# Side-chain preferences of a nanobody designed against an anti-sigma factor

The target is an anti-sigma factor from an Actinomycetes bacterium.

Target sequence: MKTSTSASVDLALPLRKEYAQVLRLAVAGIASRLDFNWEQIEDIKLASEEAFLLVMQKKMDKNIHFNFLLRPDRIAVNVVNAHLGSFNMQSYEQKYSFFILTGLMDKVDVVPRNESYFDLKFVKKLY

Starting nanobody, numbered sequentially like the target: QVQLVESGGGLVQPGRSLRLSCAASGYTFGDLAKAWYRQAPGKQRELVASIDSEGNTNYADSVKGRFTISRDNGKNTVYLQMNSLKPEDTAVYYCNVFVFGYWGQGTQVTVSS

Co-folded model of the target and the binder:
């Protein structure tokens, strides 16, 4: 199914492990609005969960904010204003998480807002 | 090995301009987000400017209107145009691609009469 206009969905969740399942269900429902195949939907779910767990492991935020932007040819996932630590922190887990994300999604980016807070952006294209 | 090399720093008088460059070698970063940070003596490193994959920019309040970040993905390079320099801009300037945690060695900018 193809939407004739863009749609935006915001989802705020507590940063606790039990809410990762809520995220996975929400992502499945949101991504299913486009003609993604099963493997693509799984990629989007796994990428979103990886971002959730990465931010949760920092233990700085109480909540996480996802924005999903649906376009006719893609889904863009943005983890808004997440605390990822100081710019001097280079953890092995952070590197590993970003390699995983780049294997699942077509574009992955980390955009600093300040020294500690970032937007985490990743995109899956239909084609 | 991946390296980021900053250049273009120097000693300049207040009101003058400098253009910093950061060239990457050993890896092509494409349109990944890039940033400039600076660290003055005795102070913590601070974000100066960033540019994301779509070309959106962000600036520290202290440099808005004076500094411009730009990139040339074909040259694997990011730039910082610094106009109307002030003594408080004196610092070591670093470029960074946060996703992989790469930092350059830094380039000194000194603004003094």
């Amino acid at each position: 199914m193809k939407t004739s206009t863009s749609a935006s969905v915001d989802l705020a969740l507590p940063l606790r492990k039990e809410y990762a399942q809520v995220l996975r269900l929400a992502v499945a429902g949101i991504a299913s609005r486009l003609d993604f195949n099963w493997e693509q939907i799984e990629d989007i779910k796994l990428a979103s969960e990886e971002a959730f767990l990465l931010v949760m492991q920092k233990k700085m935020d109480k909540n996480i904010h996802f924005n999903f932007l649906l376009r006719p040819d893609r889904i863009a996932v943005n983890v808004v204003n997440a605390h990822l630590g100081s710019f001097n922190m280079q953890s092995y887990e952070q590197k590993y998480s970003f390699f995983i994300l780049t294997g699942l999604m077509d574009k992955v980016d980390v955009v600093p807002r300040n020294e500690s807070y970032f937007d985490l952006k990743f995109v899956k294209k239909l084609y | 090995q991946v390296q980021l090399v900053e250049s273009g720093g120097g000693l300049v008088q207040p009101g003058r301009s400098l253009r910093l460059s950061c060239a990457a070698s050993g890896y092509t970063f494409g349109d990944l987000a890039k940033a400039w940070y600076r660290q003055a003596p005795g102070k913590q490193r601070e974000l100066v400017a960033s540019i994301d994959s779509e070309g959106n920019t962000n600036y520290a309040d202290s440099v808005k209107g004076r500094f411009t970040i730009s990139r040339d993905n074909g040259k694997n390079t990011v730039y910082l145009q610094m106009n109307s320099l002030k003594p408080e801009d004196t610092a070591v300037y670093y470029c960074n691609v946060f996703v992989f945690g790469y930092w350059g060695q830094g380039t000194q900018v000194t603004v003094s009469s």

All structures and effects on binding described here come from computational prediction, not from experiment.

## 1. Variant A33L/D52E

With A33L and D52E applied, binding is predicted to fall sharply below that of the starting design, which remains the current lead. There, Ala33 of CDR1 makes a backbone hydrogen bond to target Asp109, Asp52 of CDR2 forms a salt bridge with target Lys121, and both rest against target Val111. The variant cannot be placed reliably, but two longer side chains may crowd this shared surface.

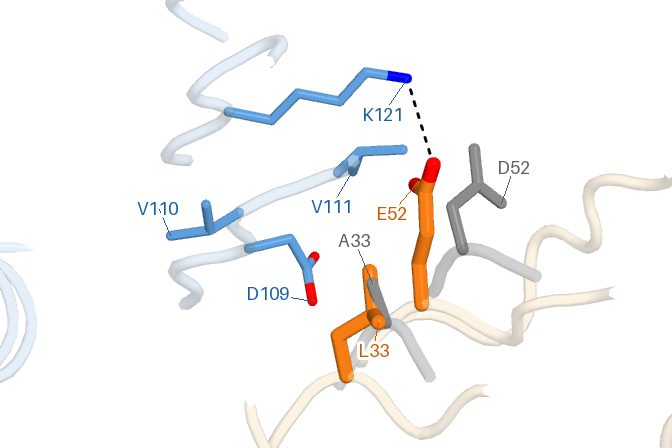
D52E and A33L, with old side chains in gray, new ones in orange, and target Asp109, Val111 and Lys121 in blue. Only one of the repeated predictions is pictured each time, with dashes for its possible hydrogen bonds; the description keeps to bonds found in a majority of the models.

## 2. Variant A33V/F98S

One would expect the A33V/F98S variant to bind more weakly than the current lead. The binder's Phe98, in CDR3, originally lies against target Val110 and Phe118. Serine removes that nonpolar surface while valine adds branching at position 33, but without a dependable model of the complex, the cause stays open.

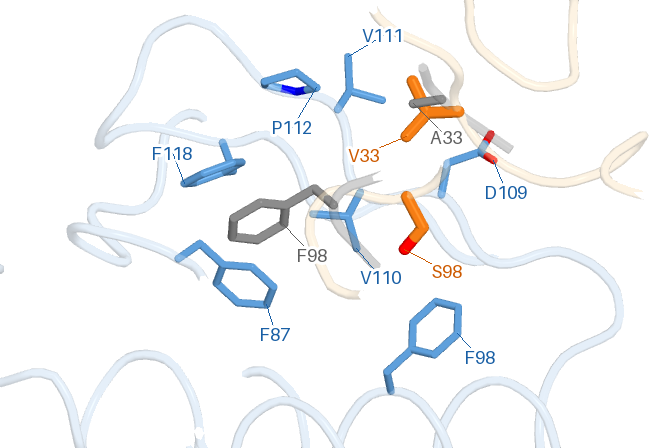
A33V and F98S, shown with target Asp109 to Pro112 and Phe118.

## 3. Variant S50T/F98R

With S50T and F98R, the binder is expected to bind about as tightly as the current lead, and neither mutation is kept. Like the serine, binder Thr50 meets target Pro112, and it also reaches Val111. Binder Arg98 retains target Phe118 but loses Val110. The nanobody shifts, bringing its Asp52 near the similarly charged target Asp109, so gains and losses may cancel.

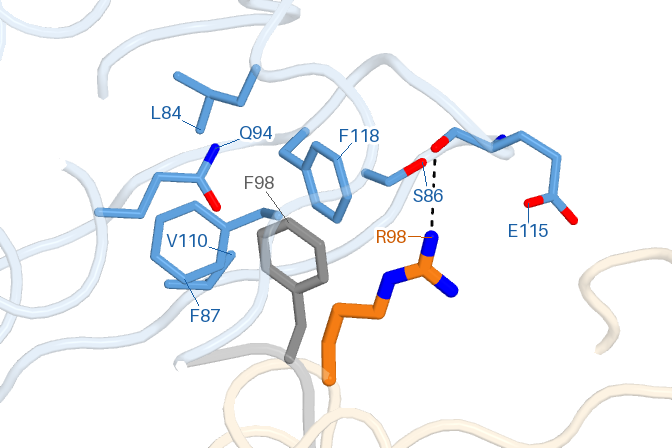
F98R, shown with target Phe87, Val110 and Phe118.

## 4. Variant A33V/V99T

For A33V with V99T, the predicted effect on binding is unfavorable. Binder Val33 touches target Asp109 and Val111 but lacks alanine's backbone hydrogen bond. Binder Val99 contacts target Phe98, Asp109 and Val110, whereas the more polar threonine keeps only the first. The binder also moves, breaking the salt bridge from its Asp31 to target Lys107. Any of these losses could contribute.

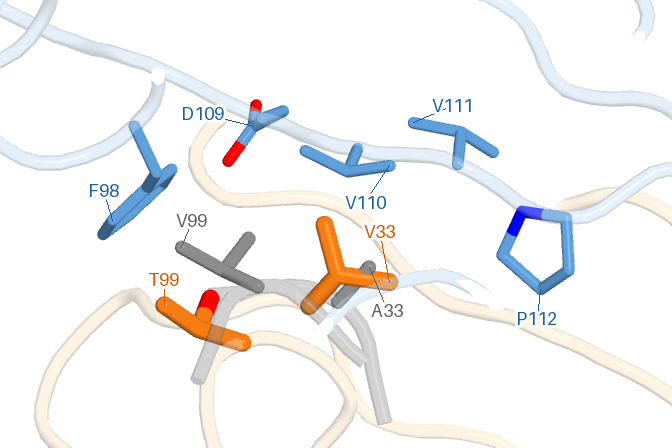
A33V and V99T, shown with target Phe98 and Asp109 to Pro112.

## 5. Variant A33L/N58T/G101L

With A33L, N58T and G101L applied, modelled binding is greatly reduced. In the current lead, Asn58 hydrogen-bonds to the backbone of target Arg113, and Gly101 grazes target Gln90. No trustworthy arrangement emerges for the variant. Leucine at binder position 33 is again a suspect, although its effect is not isolated.

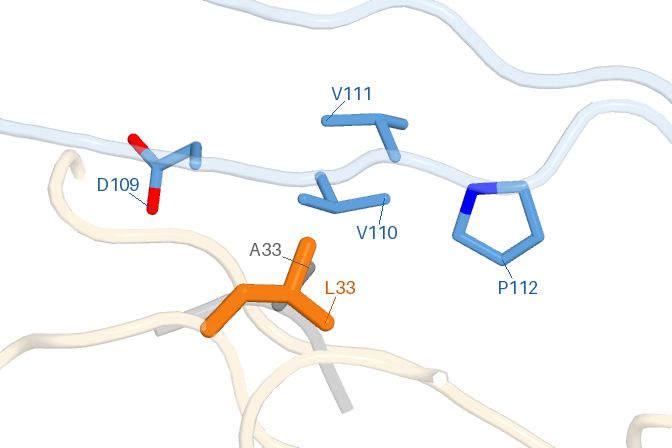
A33L beside target Asp109 to Pro112.

## 6. Variant V99W/G101T

One would expect V99W with G101T to weaken binding relative to the current lead. Tryptophan may be too large for the site that binder Val99 occupies against target Phe98, Asp109 and Val110. The variant's placement is too uncertain to confirm this or to reveal what the threonine does.

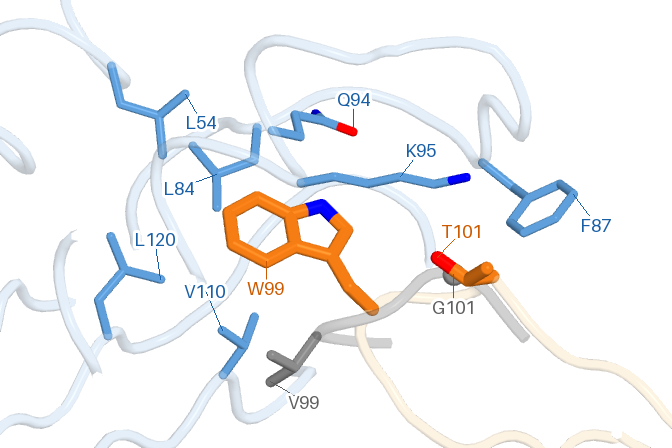
V99W and G101T, shown with target Phe87, Gln94, Lys95 and Val110.

## 7. Variant L32N/G101S

With L32N and G101S, the binder is expected to bind less tightly. Its Leu32 rests on target Asp109, whereas asparagine only brushes that residue and its surroundings. In the shifted complex, binder Ser101 meets target Asn88 and binder Ser53 hydrogen-bonds to target Asp109, apparently without compensating for the looser CDR1 packing.

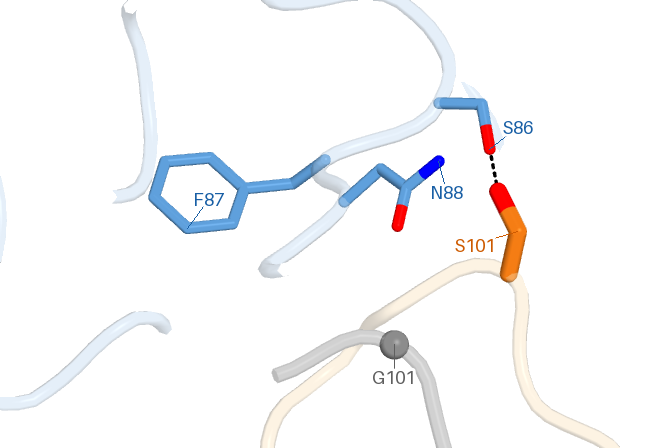
G101S near target Ser86, Phe87 and Asn88, with the old binder superimposed on the new pose.

## 8. Variant L32Y/F98A

For L32Y with F98A, the computed verdict on binding is favorable, and this variant becomes the current lead. Binder Tyr32 preserves the contact with target Asp109, while Ala98 keeps target Val110 and exchanges Phe118 for Pro112.

The nanobody repositions: its Ser50 gains a hydrogen bond to the backbone of target Pro112, its Ser53 gains one to target Lys107, and its Leu47 reaches target Asn114. Removing the ring at position 98 may let it settle more snugly, though the tyrosine could equally contribute.

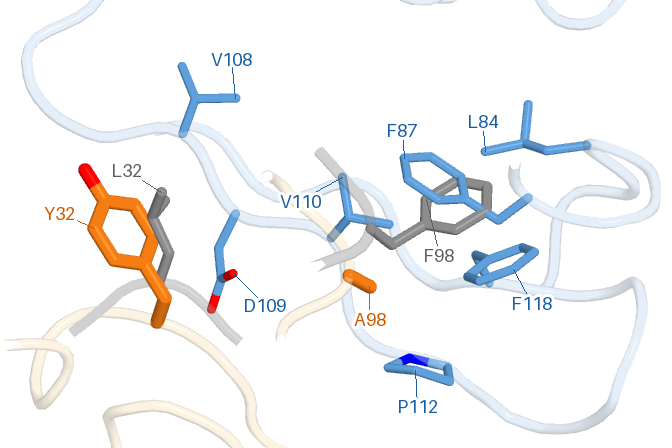
F98A and L32Y, shown with target Asp109, Val110, Pro112 and Phe118.

## 9. Variant A98L/G101Y

With A98L and G101Y applied, predicted binding is roughly maintained, and the current lead stands. Binder Leu98 adds target Phe87 and Phe118 to alanine's contacts. Where glycine only skims target Met89, Tyr101 lies against target Gln90, Lys95 and Phe98 and hydrogen-bonds to the Gln94 backbone. The bond from binder Ser53 to target Lys107 is lost, however, and the broader contact brings no evident advantage.

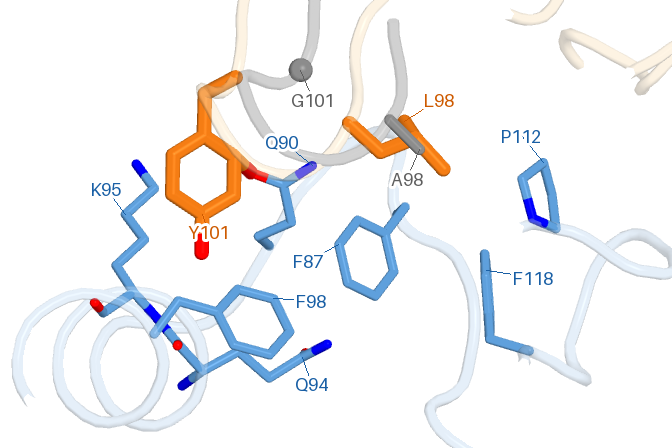
A98L and G101Y, shown with target Phe87, Gln90, Gln94, Lys95 and Phe118.

## 10. Variant G30N/S53A/V99A

One would expect the G30N/S53A/V99A variant to bind more tightly than the current lead, and all three mutations are carried forward. Binder position 30 has no stable contact before or after, and Ala53 gives up serine's hydrogen bond to target Lys107. Binder Ala99 sits against target Phe98 and Asp109, where valine meets Val110. A better fit of the small methyl group is plausible, but the contacts do not clearly explain the gain.

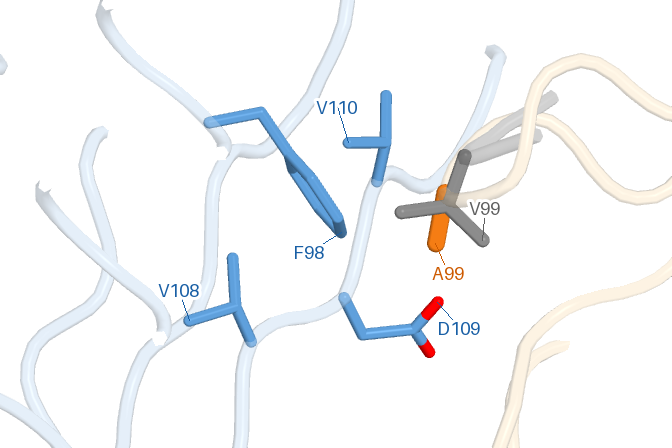
V99A, shown with target Phe98 and Val108 to Val110.

## 11. Variant K34R/F100L

With K34R and F100L, the binder is expected to bind more tightly, and both join the current lead. Neither lysine nor arginine at binder position 34 steadily engages the target. Binder Phe100 only grazes target Met89, whereas leucine makes a nonpolar contact with target Phe98. The salt bridge from binder Asp31 to target Lys107 also reappears, so the benefit may involve both CDR1 and CDR3.

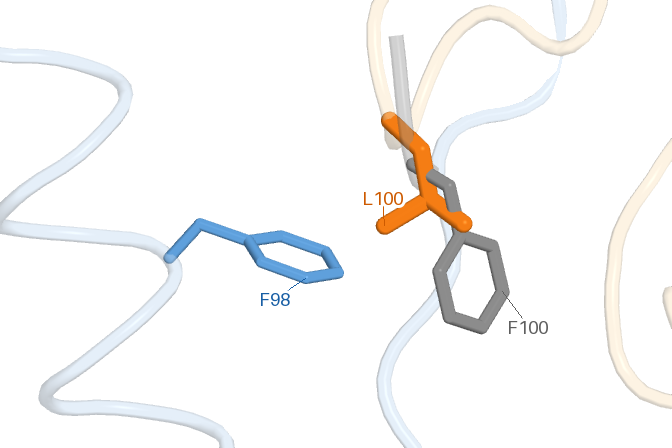
F100L beside target Phe98.

## 12. Variant D31N/N58V/G101L

For D31N, N58V and G101L together, the binding prediction is unfavorable. The binder's neutral Asn31 loses the salt bridge to target Lys107, and its Val58 touches target Arg113 without asparagine's hydrogen bond. Leucine at the previously unengaged position 101 reaches target Phe87, Ser91 and Lys95, which seemingly cannot make up for the lost polar interactions.

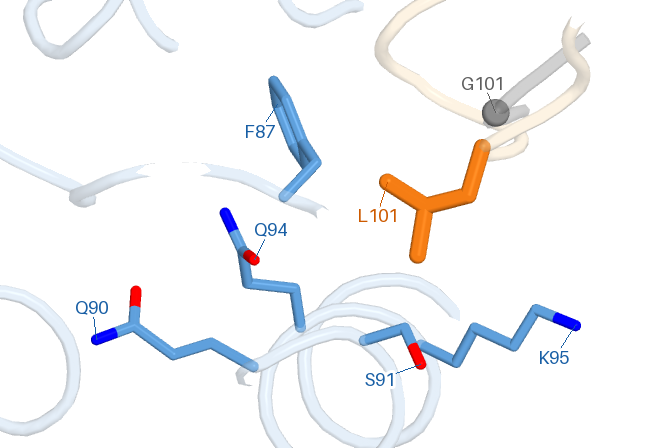
G101L, shown with target Phe87, Ser91 and Lys95.

## 13. Variant Y32R/A33S/A98L

With Y32R, A33S and A98L applied, computed binding is reduced. The binder keeps its contacts at positions 32 and 33 and adds hydrogen bonds, from Arg32 to the target's Val108 backbone and from Ser33 to target Asp109 and the Val110 backbone. Its Leu98 trades target Val110 for Phe87 and Phe118. Meanwhile, binder Asp31 loses its salt bridge and Leu100 leaves target Phe98. New hydrogen bonds must repay the cost of displacing water, and these may be worth less than the contacts lost.

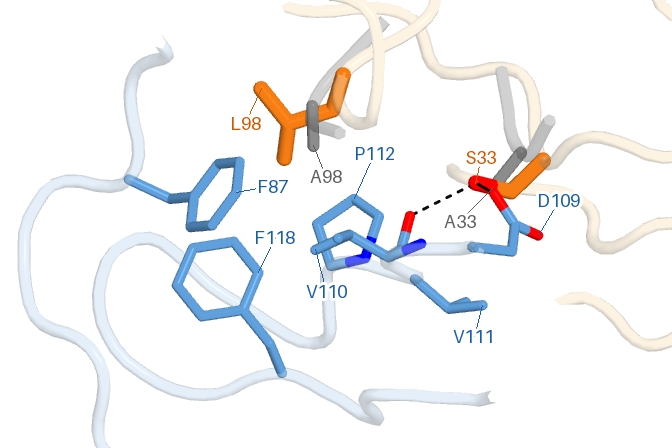
A33S and A98L, shown with target Phe87, Asp109, Val110 and Phe118.

## 14. Variant S50Y/G101V

One would expect the S50Y/G101V variant to bind far more weakly than the current lead. Binder Ser50 nestles against target Pro112 and bonds to its backbone, while binder Gly101 has no steady partner. The variant yields no reliable complex, but an aromatic ring probably overfills the serine's space.

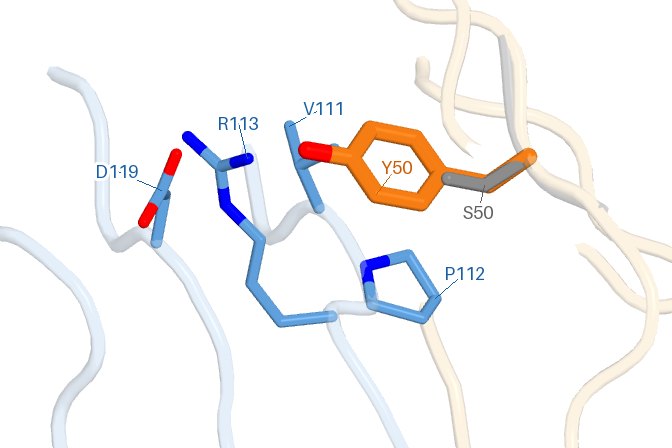
S50Y near target Val111, Pro112 and Arg113, with the variant superimposed on the earlier design's pose.

## 15. Variant A99G/L100M

With A99G and L100M, the binder is expected to bind less tightly. Its Ala99 contacts target Phe98, Asp109 and Val110 in the current lead, but glycine scarcely reaches this patch. Methionine likewise loses leucine's hold on target Phe98. Diminished nonpolar packing, perhaps with a more flexible CDR3, is the likely cause.

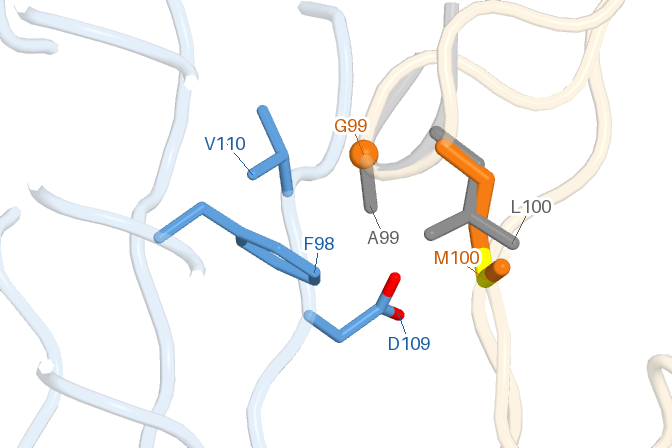
A99G and L100M, shown with target Phe98, Asp109 and Val110.

## 16. Variant D31G/G101L

For D31G with G101L, the modelled effect on binding is unfavorable. Binder Gly31 offers target Lys107 a backbone hydrogen bond in place of a salt bridge. Binder Leu101 gains contacts with target Phe87 and Met89, but its neighbor Leu100 disengages from target Phe98. Added bulk again seems a poor exchange for the charge pair.

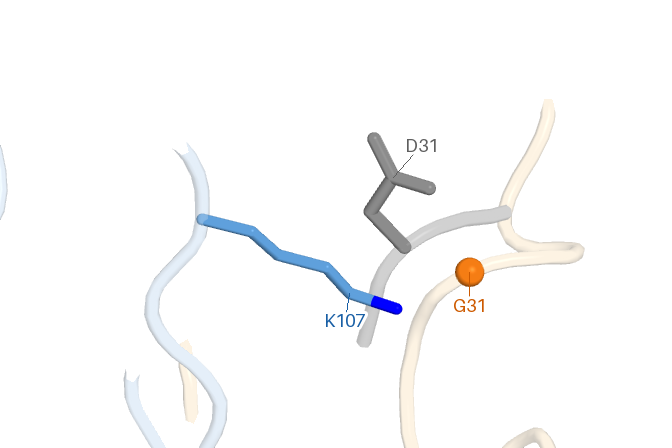
D31G beside target Lys107.

## 17. Variant D52N/A98G/L100V

With D52N, A98G and L100V applied, predicted binding drops steeply. Binder Asn52 stays against target Val111 but lacks the charge to pair with Lys121. In CDR3, Gly98 loses target Val110 and Pro112, and the shorter Val100 no longer holds target Phe98. The size of the drop may reflect losing electrostatic and nonpolar contacts together.

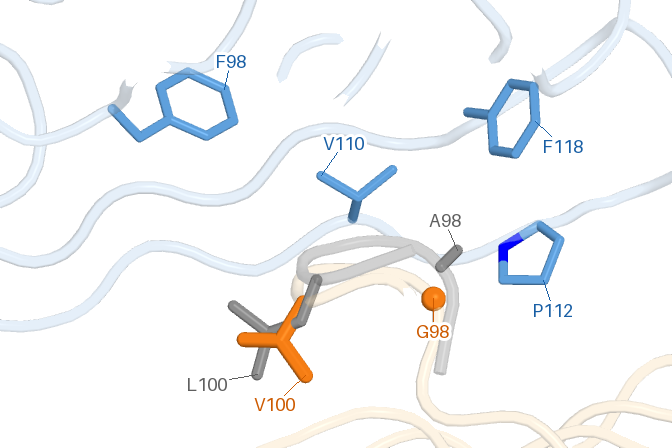
A98G and L100V, shown with target Phe98, Val110, Pro112 and Phe118.

## 18. Variant S50H/A99H

One would expect the S50H/A99H variant to bind much more weakly than the current lead. Rings replace two small binder residues, Ser50 against target Pro112 and Ala99 against target Phe98, Asp109 and Val110. Crowding is a reasonable inference, although the new contacts cannot be assigned with confidence.

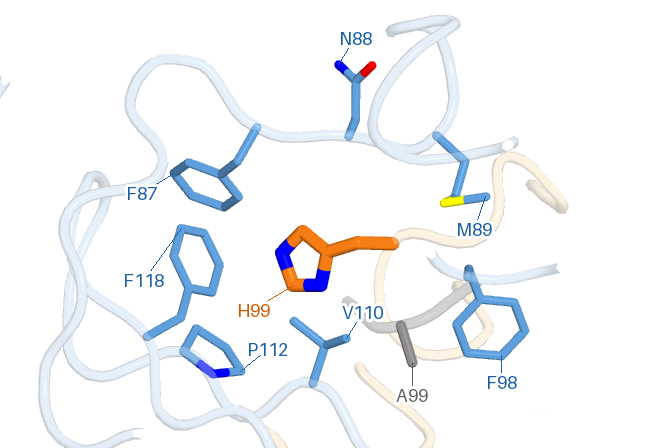
A99H, shown with target Phe87, Met89, Phe98 and Val110.

## 19. Variant Y32R/A99L

With Y32R and A99L, the binder is expected to bind less tightly than the current lead. Both positions leave target Asp109 for Val108, arginine through a hydrogen bond to its backbone and leucine through packing. Binder Asp31 separates from target Lys107, and binder Leu100 from target Phe98. The same losses accompany Y32R in variant 13, which casts suspicion on the arginine without isolating it.

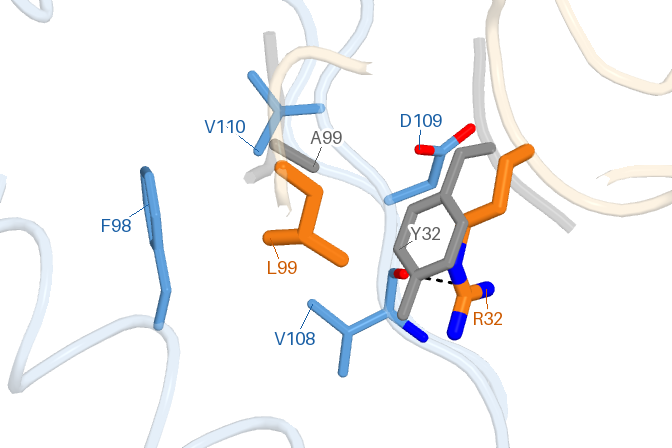
A99L and Y32R, shown with target Phe98 and Val108 to Val110.

## The resulting design and the target's preferences

The best design is variant 11, which carries G30N, L32Y, K34R, S53A, F98A, V99A and F100L. Its interface is confidently modelled, and it is predicted to bind far better than the starting nanobody.

Final sequence: QVQLVESGGGLVQPGRSLRLSCAASGYTFNDYARAWYRQAPGKQRELVASIDAEGNTNYADSVKGRFTISRDNGKNTVYLQMNSLKPEDTAVYYCNVAALGYWGQGTQVTVSS

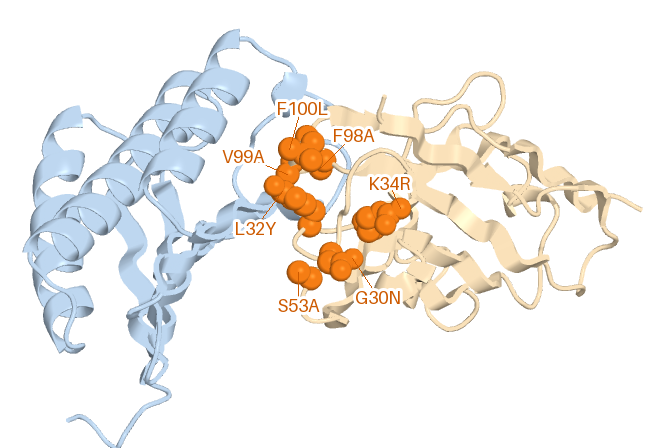
The final complex, with the target in pale blue, the binder in pale orange and side chains that differ from the start as orange spheres.

The predictions favor a binder that follows the target strand from Lys107 to Pro112 and the loop beyond it. Aspartates at binder positions 31 and 52 pair with target Lys107 and Lys121. Binder Tyr32 covers target Asp109, while binder Ala33, Ser50 and Asn58 hydrogen-bond to target Asp109, Pro112 and Arg113, respectively. Framework Leu47 lies along target Pro112 to Glu115. In CDR3, the favored combination is compact and nonpolar: alanines at 98 and 99 and leucine at 100, set against target Val110, Pro112 and Phe98.

Because every variant combines mutations, preferences at single positions remain inferences. With that caution, the predictions argue against removing either aspartate's charge, enlarging binder Ala33, placing rings at 50 or 99, using arginine or asparagine at 32, or reducing 98 or 99 to glycine. Binder position 98 appears to tolerate larger residues in some settings, and no variant with a side chain added at 101 improves predicted binding. Preserving the charge pairs and the close fit along the strand appears to matter more than enlarging the interface.